Shaping a nanobody against CopZ

A glutamine on one helix of the target, the copper chaperone CopZ from Bacteroidota, sits amid residues from the starting nanobody's CDR3 loop, while CDR1 reaches a nearby strand. All structures and binding effects here come from computer modelling, and none is measured.

Target sequence: MTTVEIFKTNVCEPRTGQRLIKKLLRHYPEARINFDLEDCDRVLRVEGRLLSSEQIAATLQNEGFECEVLN

Starting nanobody: QVQLQESGGGLVQAGGSLRLSCAASEHTSNLYGMGWFRQAPGKEREFVAAIDLRDGTTYYADSVKGRFTISRDNAKRTQYLQMSSLKPEDTAVYYCAASLFRQGLSNEEYYAYWGQGTQVTVSS

The predicted pose of the binder on its target:
């Protein structure tokens, strides 16, 4: 089943966003992933199968960025 | 990994037309924009045109509005730049680029993948 996970982040730079998307795609190669860097929450959206919100958040947090699920 | 291949460059007389093509080597659902940039000798690379791959919205630099048209063929994962009324100042290496973002398509910093470039030369 395909789900959508939405995260608040502090990612500001396009190059950082590109690198993080590529990193996430290694774990979820079939996912659709994007940042909205102009959004006030700098939203990360991940749409895919068998997503782990904990794994996604950890990927950004391990790089020193904030990432928390938005509900 | 996405690789981009340009084609269609060449020599053309002023007032003439060319059609550039850019094909992605693999289909990917994470490309949200494609664009063209150009670099003339001794100048900085500049934005030419872009297309939002989801809704088809197009963007143009003021210097090419009305003369250039960007379009795409979704089935072939190919985008095109139709250039008309060409001027000598359009002479440049033209680069195809693809973006992982739905915003900032006129800004080269938002483009993750780049072709190697194709030369367009407009003679008087």
């Amino acid at each position: 089943m395909t789900t959508v996970e939405i995260f608040k982040t502090n990612v500001c730079e396009p190059r950082t966003g590109q690198r993080l998307i590529k990193k996430l795609l290694r774990h979820y190669p079939e996912a659709r992933i994007n940042f909205d860097l102009e959004d006030c929450d700098r939203v990360l959206r991940v749409e895919g199968r068998l997503l782990s919100s904990e794994q996604i958040a950890a990927t950004l947090q391990n790089e020193g960025f904030e990432c928390e699920v938005l509900n | 990994q996405v690789q981009l291949q340009e084609s269609g460059g060449g020599l053309v007389q002023a007032g003439g037309s060319l059609r550039l093509s850019c094909a992605a080597s693999e289909h990917t659902s994470n490309l949200y924009g494609m664009g063209w940039f150009r670099q003339a000798p001794g100048k900085e690379r500049e934005f030419v045109a872009a297309i939002d791959l989801r809704d088809g919205t197009t963007y143009y630099a003021d210097s090419v509005k009305g003369r250039f048209t960007i379009s795409r063929d979704n089935a072939k994962r190919t985008q095109y730049l139709q250039m008309s009324s060409l001027k000598p100042e359009d002479t440049a290496v033209y680069y195809c680029a693809a973006s992982l973002f739905r915003q900032g398509l006129s800004n080269e910093e938002y483009y993750a993948y780049w072709g190697q470039g194709t030369q367009v030369t407009v003679s008087s």

Numbering runs sequentially along each chain, with no antibody scheme. Every replacement is in the binder, in CDR1 (positions 29–32 here) or CDR3 (100–113). Each round modifies the current lead, the best design so far.

1. Q: Does R102→H improve or worsen predicted binding?
A: It improves it. R102 sits near the target's R45, positive beside positive, whereas histidine makes no stable contact. The gain probably comes from relieving that repulsion. H102 is carried forward.

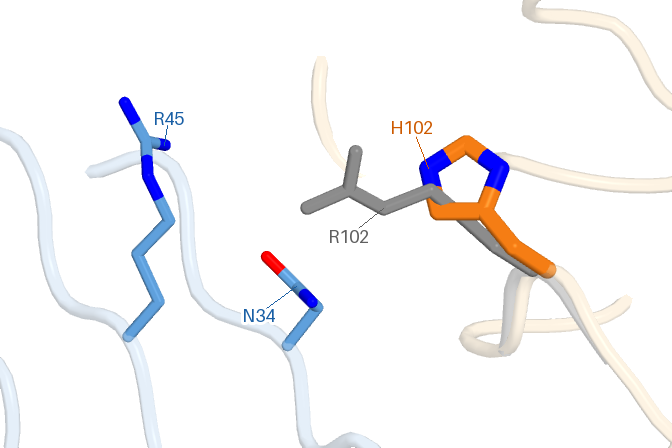
R102→H near target N34 and R45, with the old side chain gray, the new one orange and target residues blue. These views use one predicted model apiece and draw its polar contacts as dashes; only those that persist from model to model count as bonds in the text.

2. Q: Is A112→G predicted to strengthen or weaken binding?
A: To weaken it. Alanine rests against the target's Q18, the helix glutamine, while glycine offers it only a backbone hydrogen bond. Binder L100 gains contact with target K22, but binder Y32 loses its bond to the target's I33 backbone. The methyl group seems useful, and A112 stays.

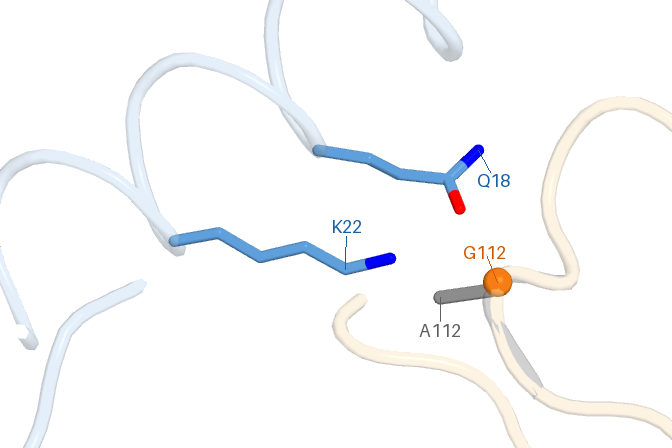
A112→G beside target Q18 and K22.

3. Q: Is F101→S/A112→F expected to bind worse than the current lead?
A: Yes, far worse, with no reliable placement on the target. F101 normally covers target P14, G17, Q18 and L37. Serine may leave that patch bare, and phenylalanine at 112 may crowd Q18, but the effects cannot be separated.

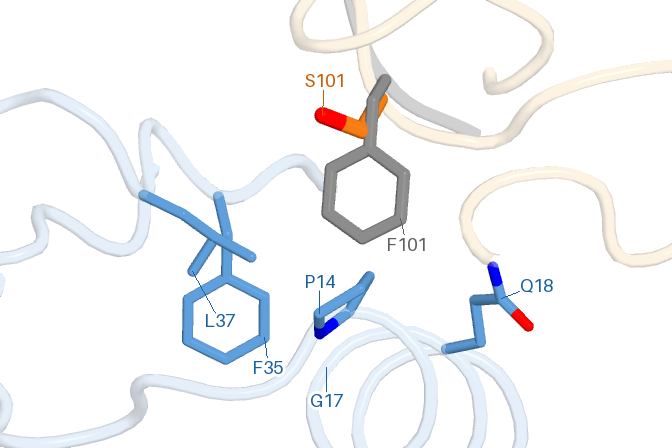
F101→S laid onto the earlier design's pose, with target P14, G17, Q18, F35 and L37.

4. Q: What does S29→Y/Y32→F/Y111→N do to predicted affinity?
A: It lowers it sharply. Serine lies against the target's R32, whereas tyrosine only grazes target E30 and R32. F32 still meets target N34 but, lacking a hydroxyl, loses the bond to the I33 backbone. Position 111 just brushes target Q18 either way, and binder Q103 slips off target L37. No single cause stands out.

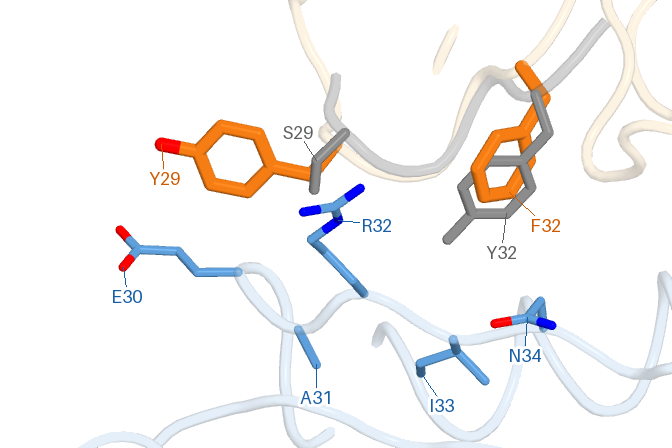
Y32→F and S29→Y beside target E30, A31, R32, I33 and N34.

5. Q: Is F101→T/A112→I modelled to bind more tightly or more loosely than the current lead?
A: Much more loosely, and the model cannot settle on a complex. Threonine cannot span target P14 to L37 as the ring does, and branched isoleucine may fit poorly against Q18.

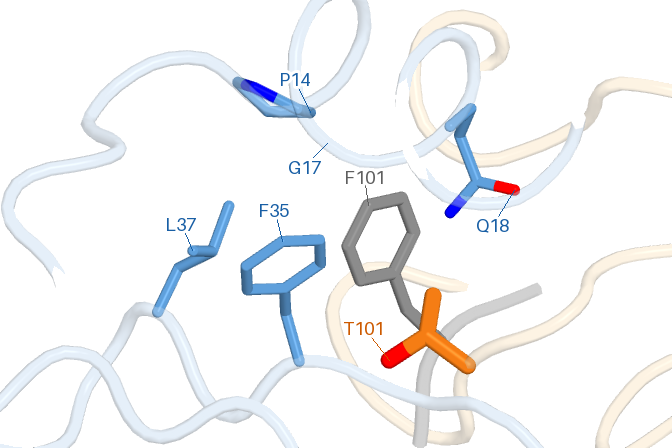
F101→T with target P14, G17, Q18, F35 and L37.

6. Q: Does F101→S/Q103→R help or hurt predicted binding?
A: It hurts greatly. Arginine forms salt bridges with target D36 and E38, but gives up glutamine's packing and its bonds to the L37 and E38 backbone. Serine hardly reaches target Q18, and CDR1's contacts rearrange. Charge pairing apparently cannot make up for these losses.

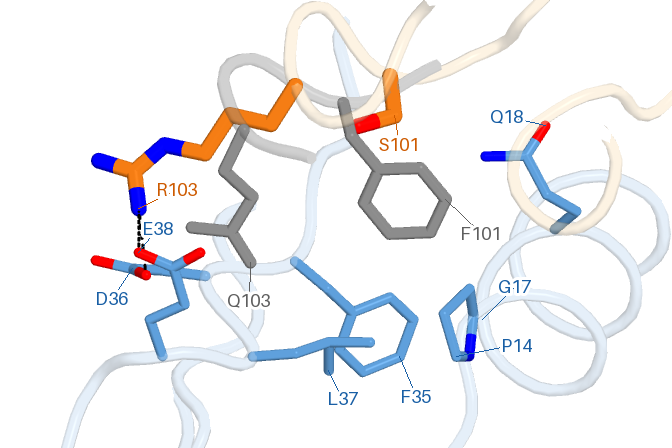
Q103→R and F101→S with target P14, G17, Q18 and F35 through E38.

7. Q: Is Y110→A/Y113→F predicted to strengthen or weaken binding?
A: To weaken it severely, leaving no dependable binding geometry. In the current lead, Y110 lies on target P14 and bonds to Q18 through its backbone, while Y113 lies on K22. Losing the ring over proline is a plausible cause, though the hydroxyl at 113 may matter too.

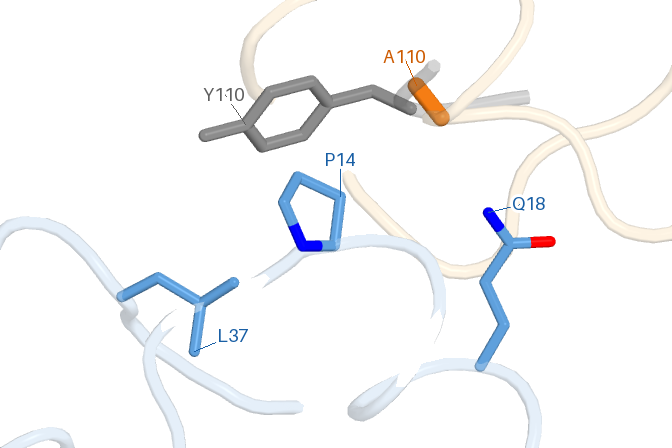
Y110→A near target P14, Q18 and L37.

8. Q: Is F101→N/Q103→W/E109→D a worse predicted binder than the current lead?
A: Yes, by a wide margin, and its position is uncertain. The ring at 101 goes, as does glutamine's hydrogen bonding around target D36 to E38. E109 bonds to target Q18 through its backbone and sits near the like-charged E13; aspartate keeps that charge. Any of these changes could contribute.

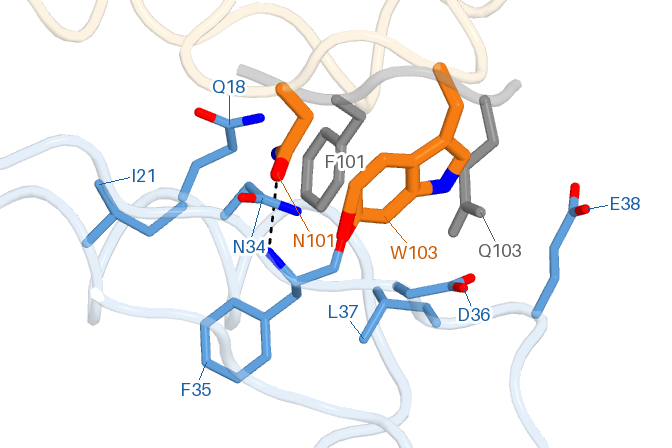
Q103→W and F101→N with target Q18, I21 and N34 through E38.

9. Q: What does S29→A/F101→Y do to computed affinity?
A: It raises it. Tyrosine keeps the ring against target P14, Q18 and L37 and adds hydrogen bonds to the P14 and Q18 backbone, though the packing on G17 goes. A29 trades serine's packing on target R32 for a backbone bond, and binder Q103 loses its packing on L37. The hydroxyl plausibly helps but is not tested alone. Both replacements are kept.

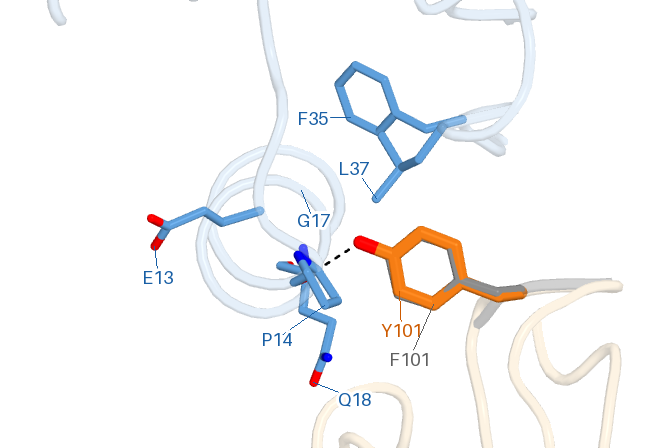
F101→Y with target E13, P14, G17, Q18, F35 and L37.

10. Q: Should E109→W/A112→N bind more tightly or more loosely than the current lead, by the model's reckoning?
A: Far more loosely, with no convincing complex. Both original residues bond to target Q18 through their backbones, and A112 also nestles against it. Larger side chains may disturb this stretch of loop.

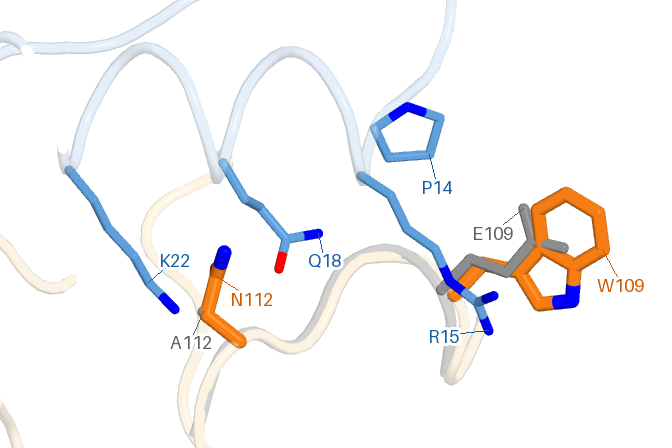
E109→W and A112→N laid onto the earlier design's pose, with target P14, R15, Q18 and K22.

11. Q: Does N30→M/Y111→N improve or worsen modelled binding?
A: It worsens it greatly, and no clear placement emerges. Binder N30 touches target L25 and bonds to the A31 and I33 backbone, bonds that methionine's side chain cannot reproduce. Y111 only skims target Q18, making N30 the likelier cause, although Y111 could support the loop.

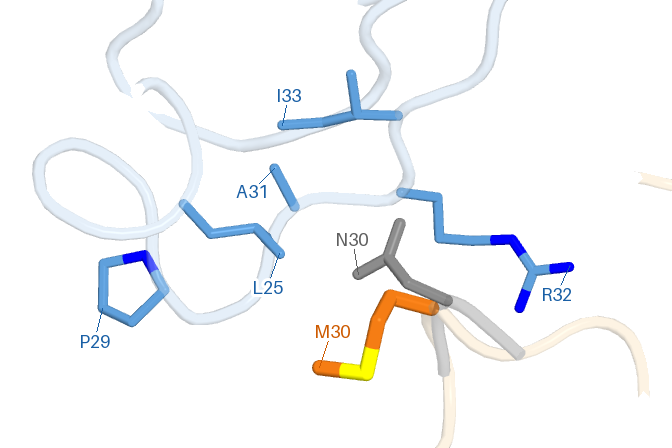
N30→M with target L25, P29, A31, R32 and I33.

12. Q: Is E109→Y predicted to strengthen or weaken binding?
A: To weaken it drastically, leaving the complex uncertain. E109 bonds to target Q18 through its backbone, which tyrosine shares, so the contacts do not explain this. Glutamate may help maintain the loop's shape.

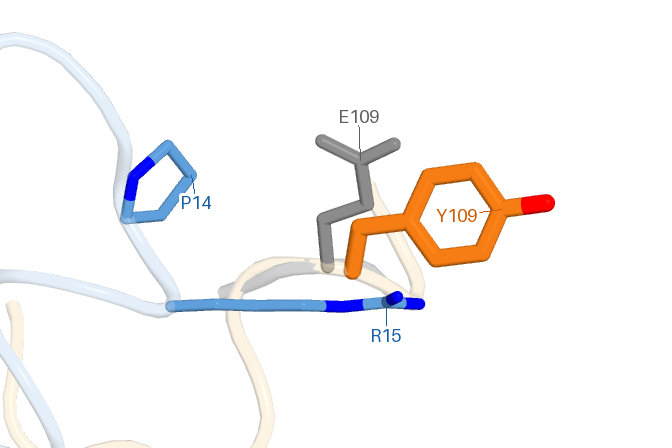
E109→Y laid onto the earlier design's pose, near target P14 and R15.

13. Q: Is N30→D expected to bind worse than the current lead?
A: Yes, much worse. Aspartate packs and forms a salt bridge with target R32, but abandons L25 and the A31 and I33 backbone. Asparagine's amide can both donate and accept hydrogen bonds, whereas a carboxylate only accepts. That probably explains why such a similar shape fits so differently.

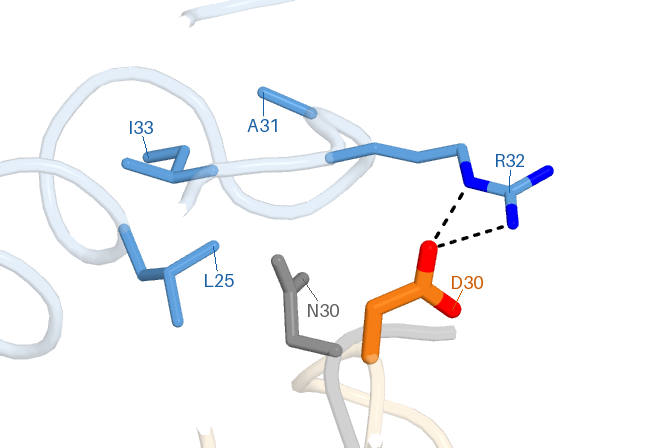
N30→D with target L25, A31, R32 and I33.

14. Q: What does A29→I/Y101→H do to predicted affinity?
A: It lowers it greatly. Isoleucine swaps the backbone bond to target R32 for packing. Histidine keeps contact with target P14 and Q18 and adds G17, but loses L37 and the Q18 backbone bond. Binder L100 and H102 newly touch target K22 and N34, respectively. The smaller ring may have too little reach, though I29 could share responsibility.

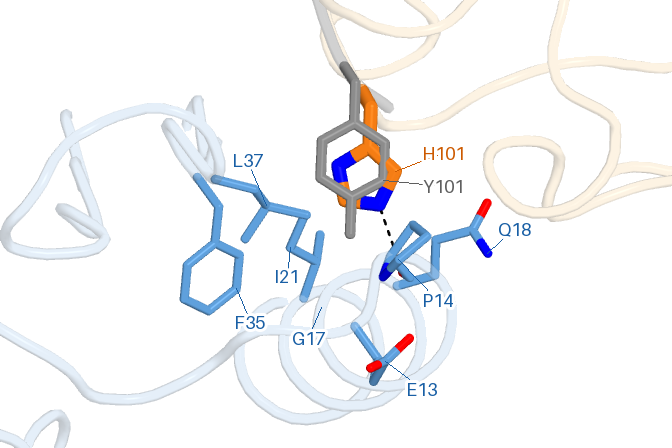
Y101→H with target E13, P14, G17, Q18, I21, F35 and L37.

15. Q: Is Y32→N/H102→W/Q103→Y modelled to bind more tightly or more loosely than the current lead?
A: More tightly. Tryptophan lies on target N34 and D36, where histidine had no lasting contact. Y103 covers target D36, L37 and E38 and bonds to the F35 and L37 backbone, giving up glutamine's bonds to D36 and E38. N32 loses tyrosine's grip on target I33 and scarcely touches N34. The added CDR3 surface probably outweighs that loss, and all three replacements are kept.

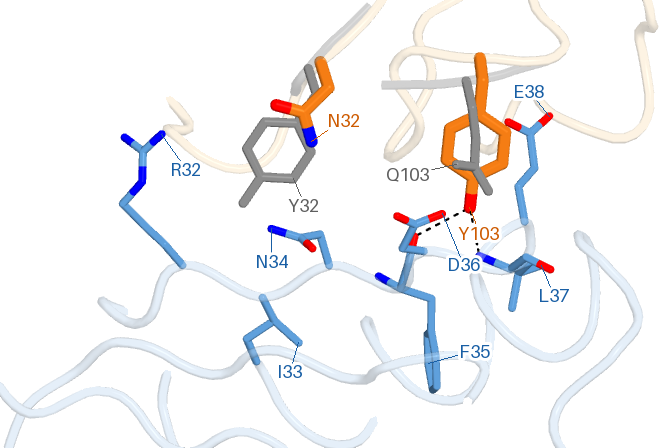
Q103→Y and Y32→N along target R32 through E38.

16. Q: Does N30→R/Y101→G/Y103→N help or hurt predicted binding?
A: It hurts badly, and the model finds no firm arrangement. Both rings touching target L37 disappear, along with the amide that bonds to the target's A31 and I33 backbone. Any of these losses might suffice.

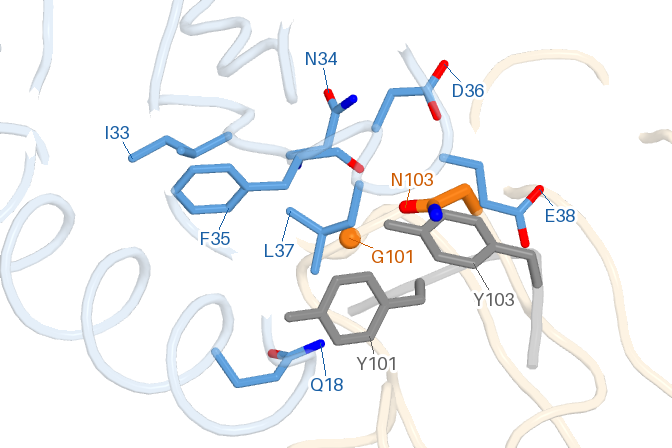
Y101→G and Y103→N with target Q18 and I33 through E38.

17. Q: Is N30→R/Y101→S/A112→F predicted to strengthen or weaken binding?
A: To weaken it greatly, with no trustworthy placement. Arginine is much longer than N30, and serine lacks Y101's reach across target P14 and L37. Phenylalanine may crowd the spot where A112 now bonds through its backbone to target Q18 and K22.

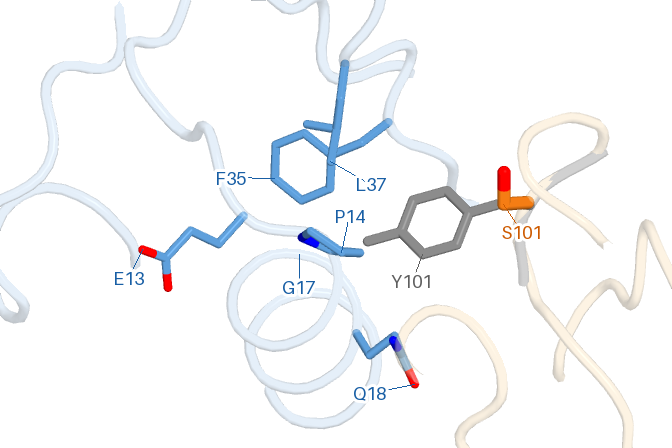
Y101→S laid onto the earlier design's pose, with target E13, P14, G17, Q18, F35 and L37.

18. Q: Is N30→T/A112→T/Y113→F a worse predicted binder than the current lead?
A: Yes, far worse, without a well-defined complex. Threonine lacks N30's amide and adds branching at 112 beside target Q18. F113 keeps the ring that meets target K22 but drops the hydroxyl. Their individual effects remain unknown.

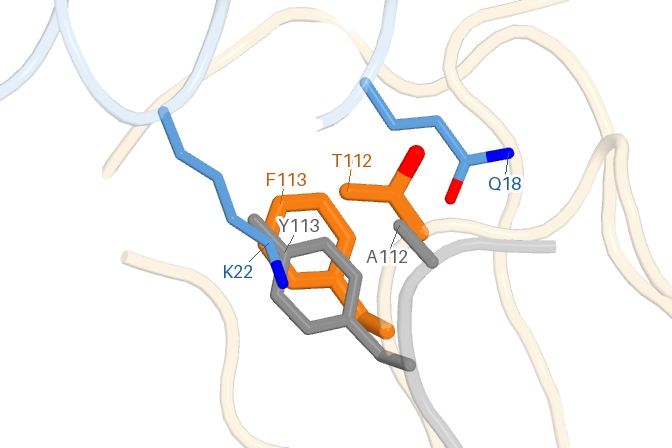
A112→T and Y113→F beside target Q18 and K22.

The best design overall comes from round 15 and differs from the start by S29→A/Y32→N/F101→Y/R102→W/Q103→Y. Its modelled interface is confident, and its predicted binding is far better than the start's.

Final nanobody: QVQLQESGGGLVQAGGSLRLSCAASEHTANLNGMGWFRQAPGKEREFVAAIDLRDGTTYYADSVKGRFTISRDNAKRTQYLQMSSLKPEDTAVYYCAASLYWYGLSNEEYYAYWGQGTQVTVSS

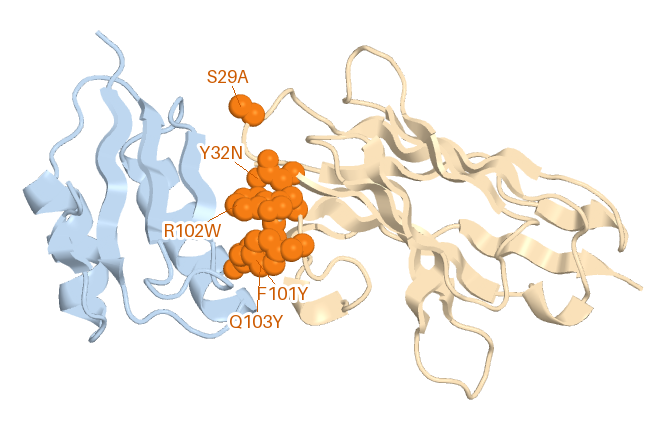
The final complex, with the target pale blue, the binder pale orange and side chains that differ from the start as orange spheres.

Q: What does this target want from a binder?
A: The predictions favor large aromatic side chains in CDR3: tyrosine at 101 across target P14, Q18 and L37, tryptophan at 102 over N34 and D36, and tyrosine at 103 along F35 to E38. Both tyrosines also hydrogen-bond to the target's backbone, though these rings' gains all come in combined replacements.

Along the target helix, the favored design keeps binder L100 on Q18 and I21, Y110 on P14 and Y113 on K22, with E109 and the small A112 presenting their backbones to Q18. In CDR1, it keeps a small residue at 29 and asparagine at 30, whose amide suits the target's A31 and I33 backbone. Tyrosine at 32 appears dispensable once W102 and Y103 are present.

The predictions argue against arginine at 102 near target R45, glycine at 112, tyrosine at 109 and trading backbone hydrogen bonds for a salt bridge at 30. Smaller residues at 101 and larger ones at 112 also fare poorly, though always alongside other changes.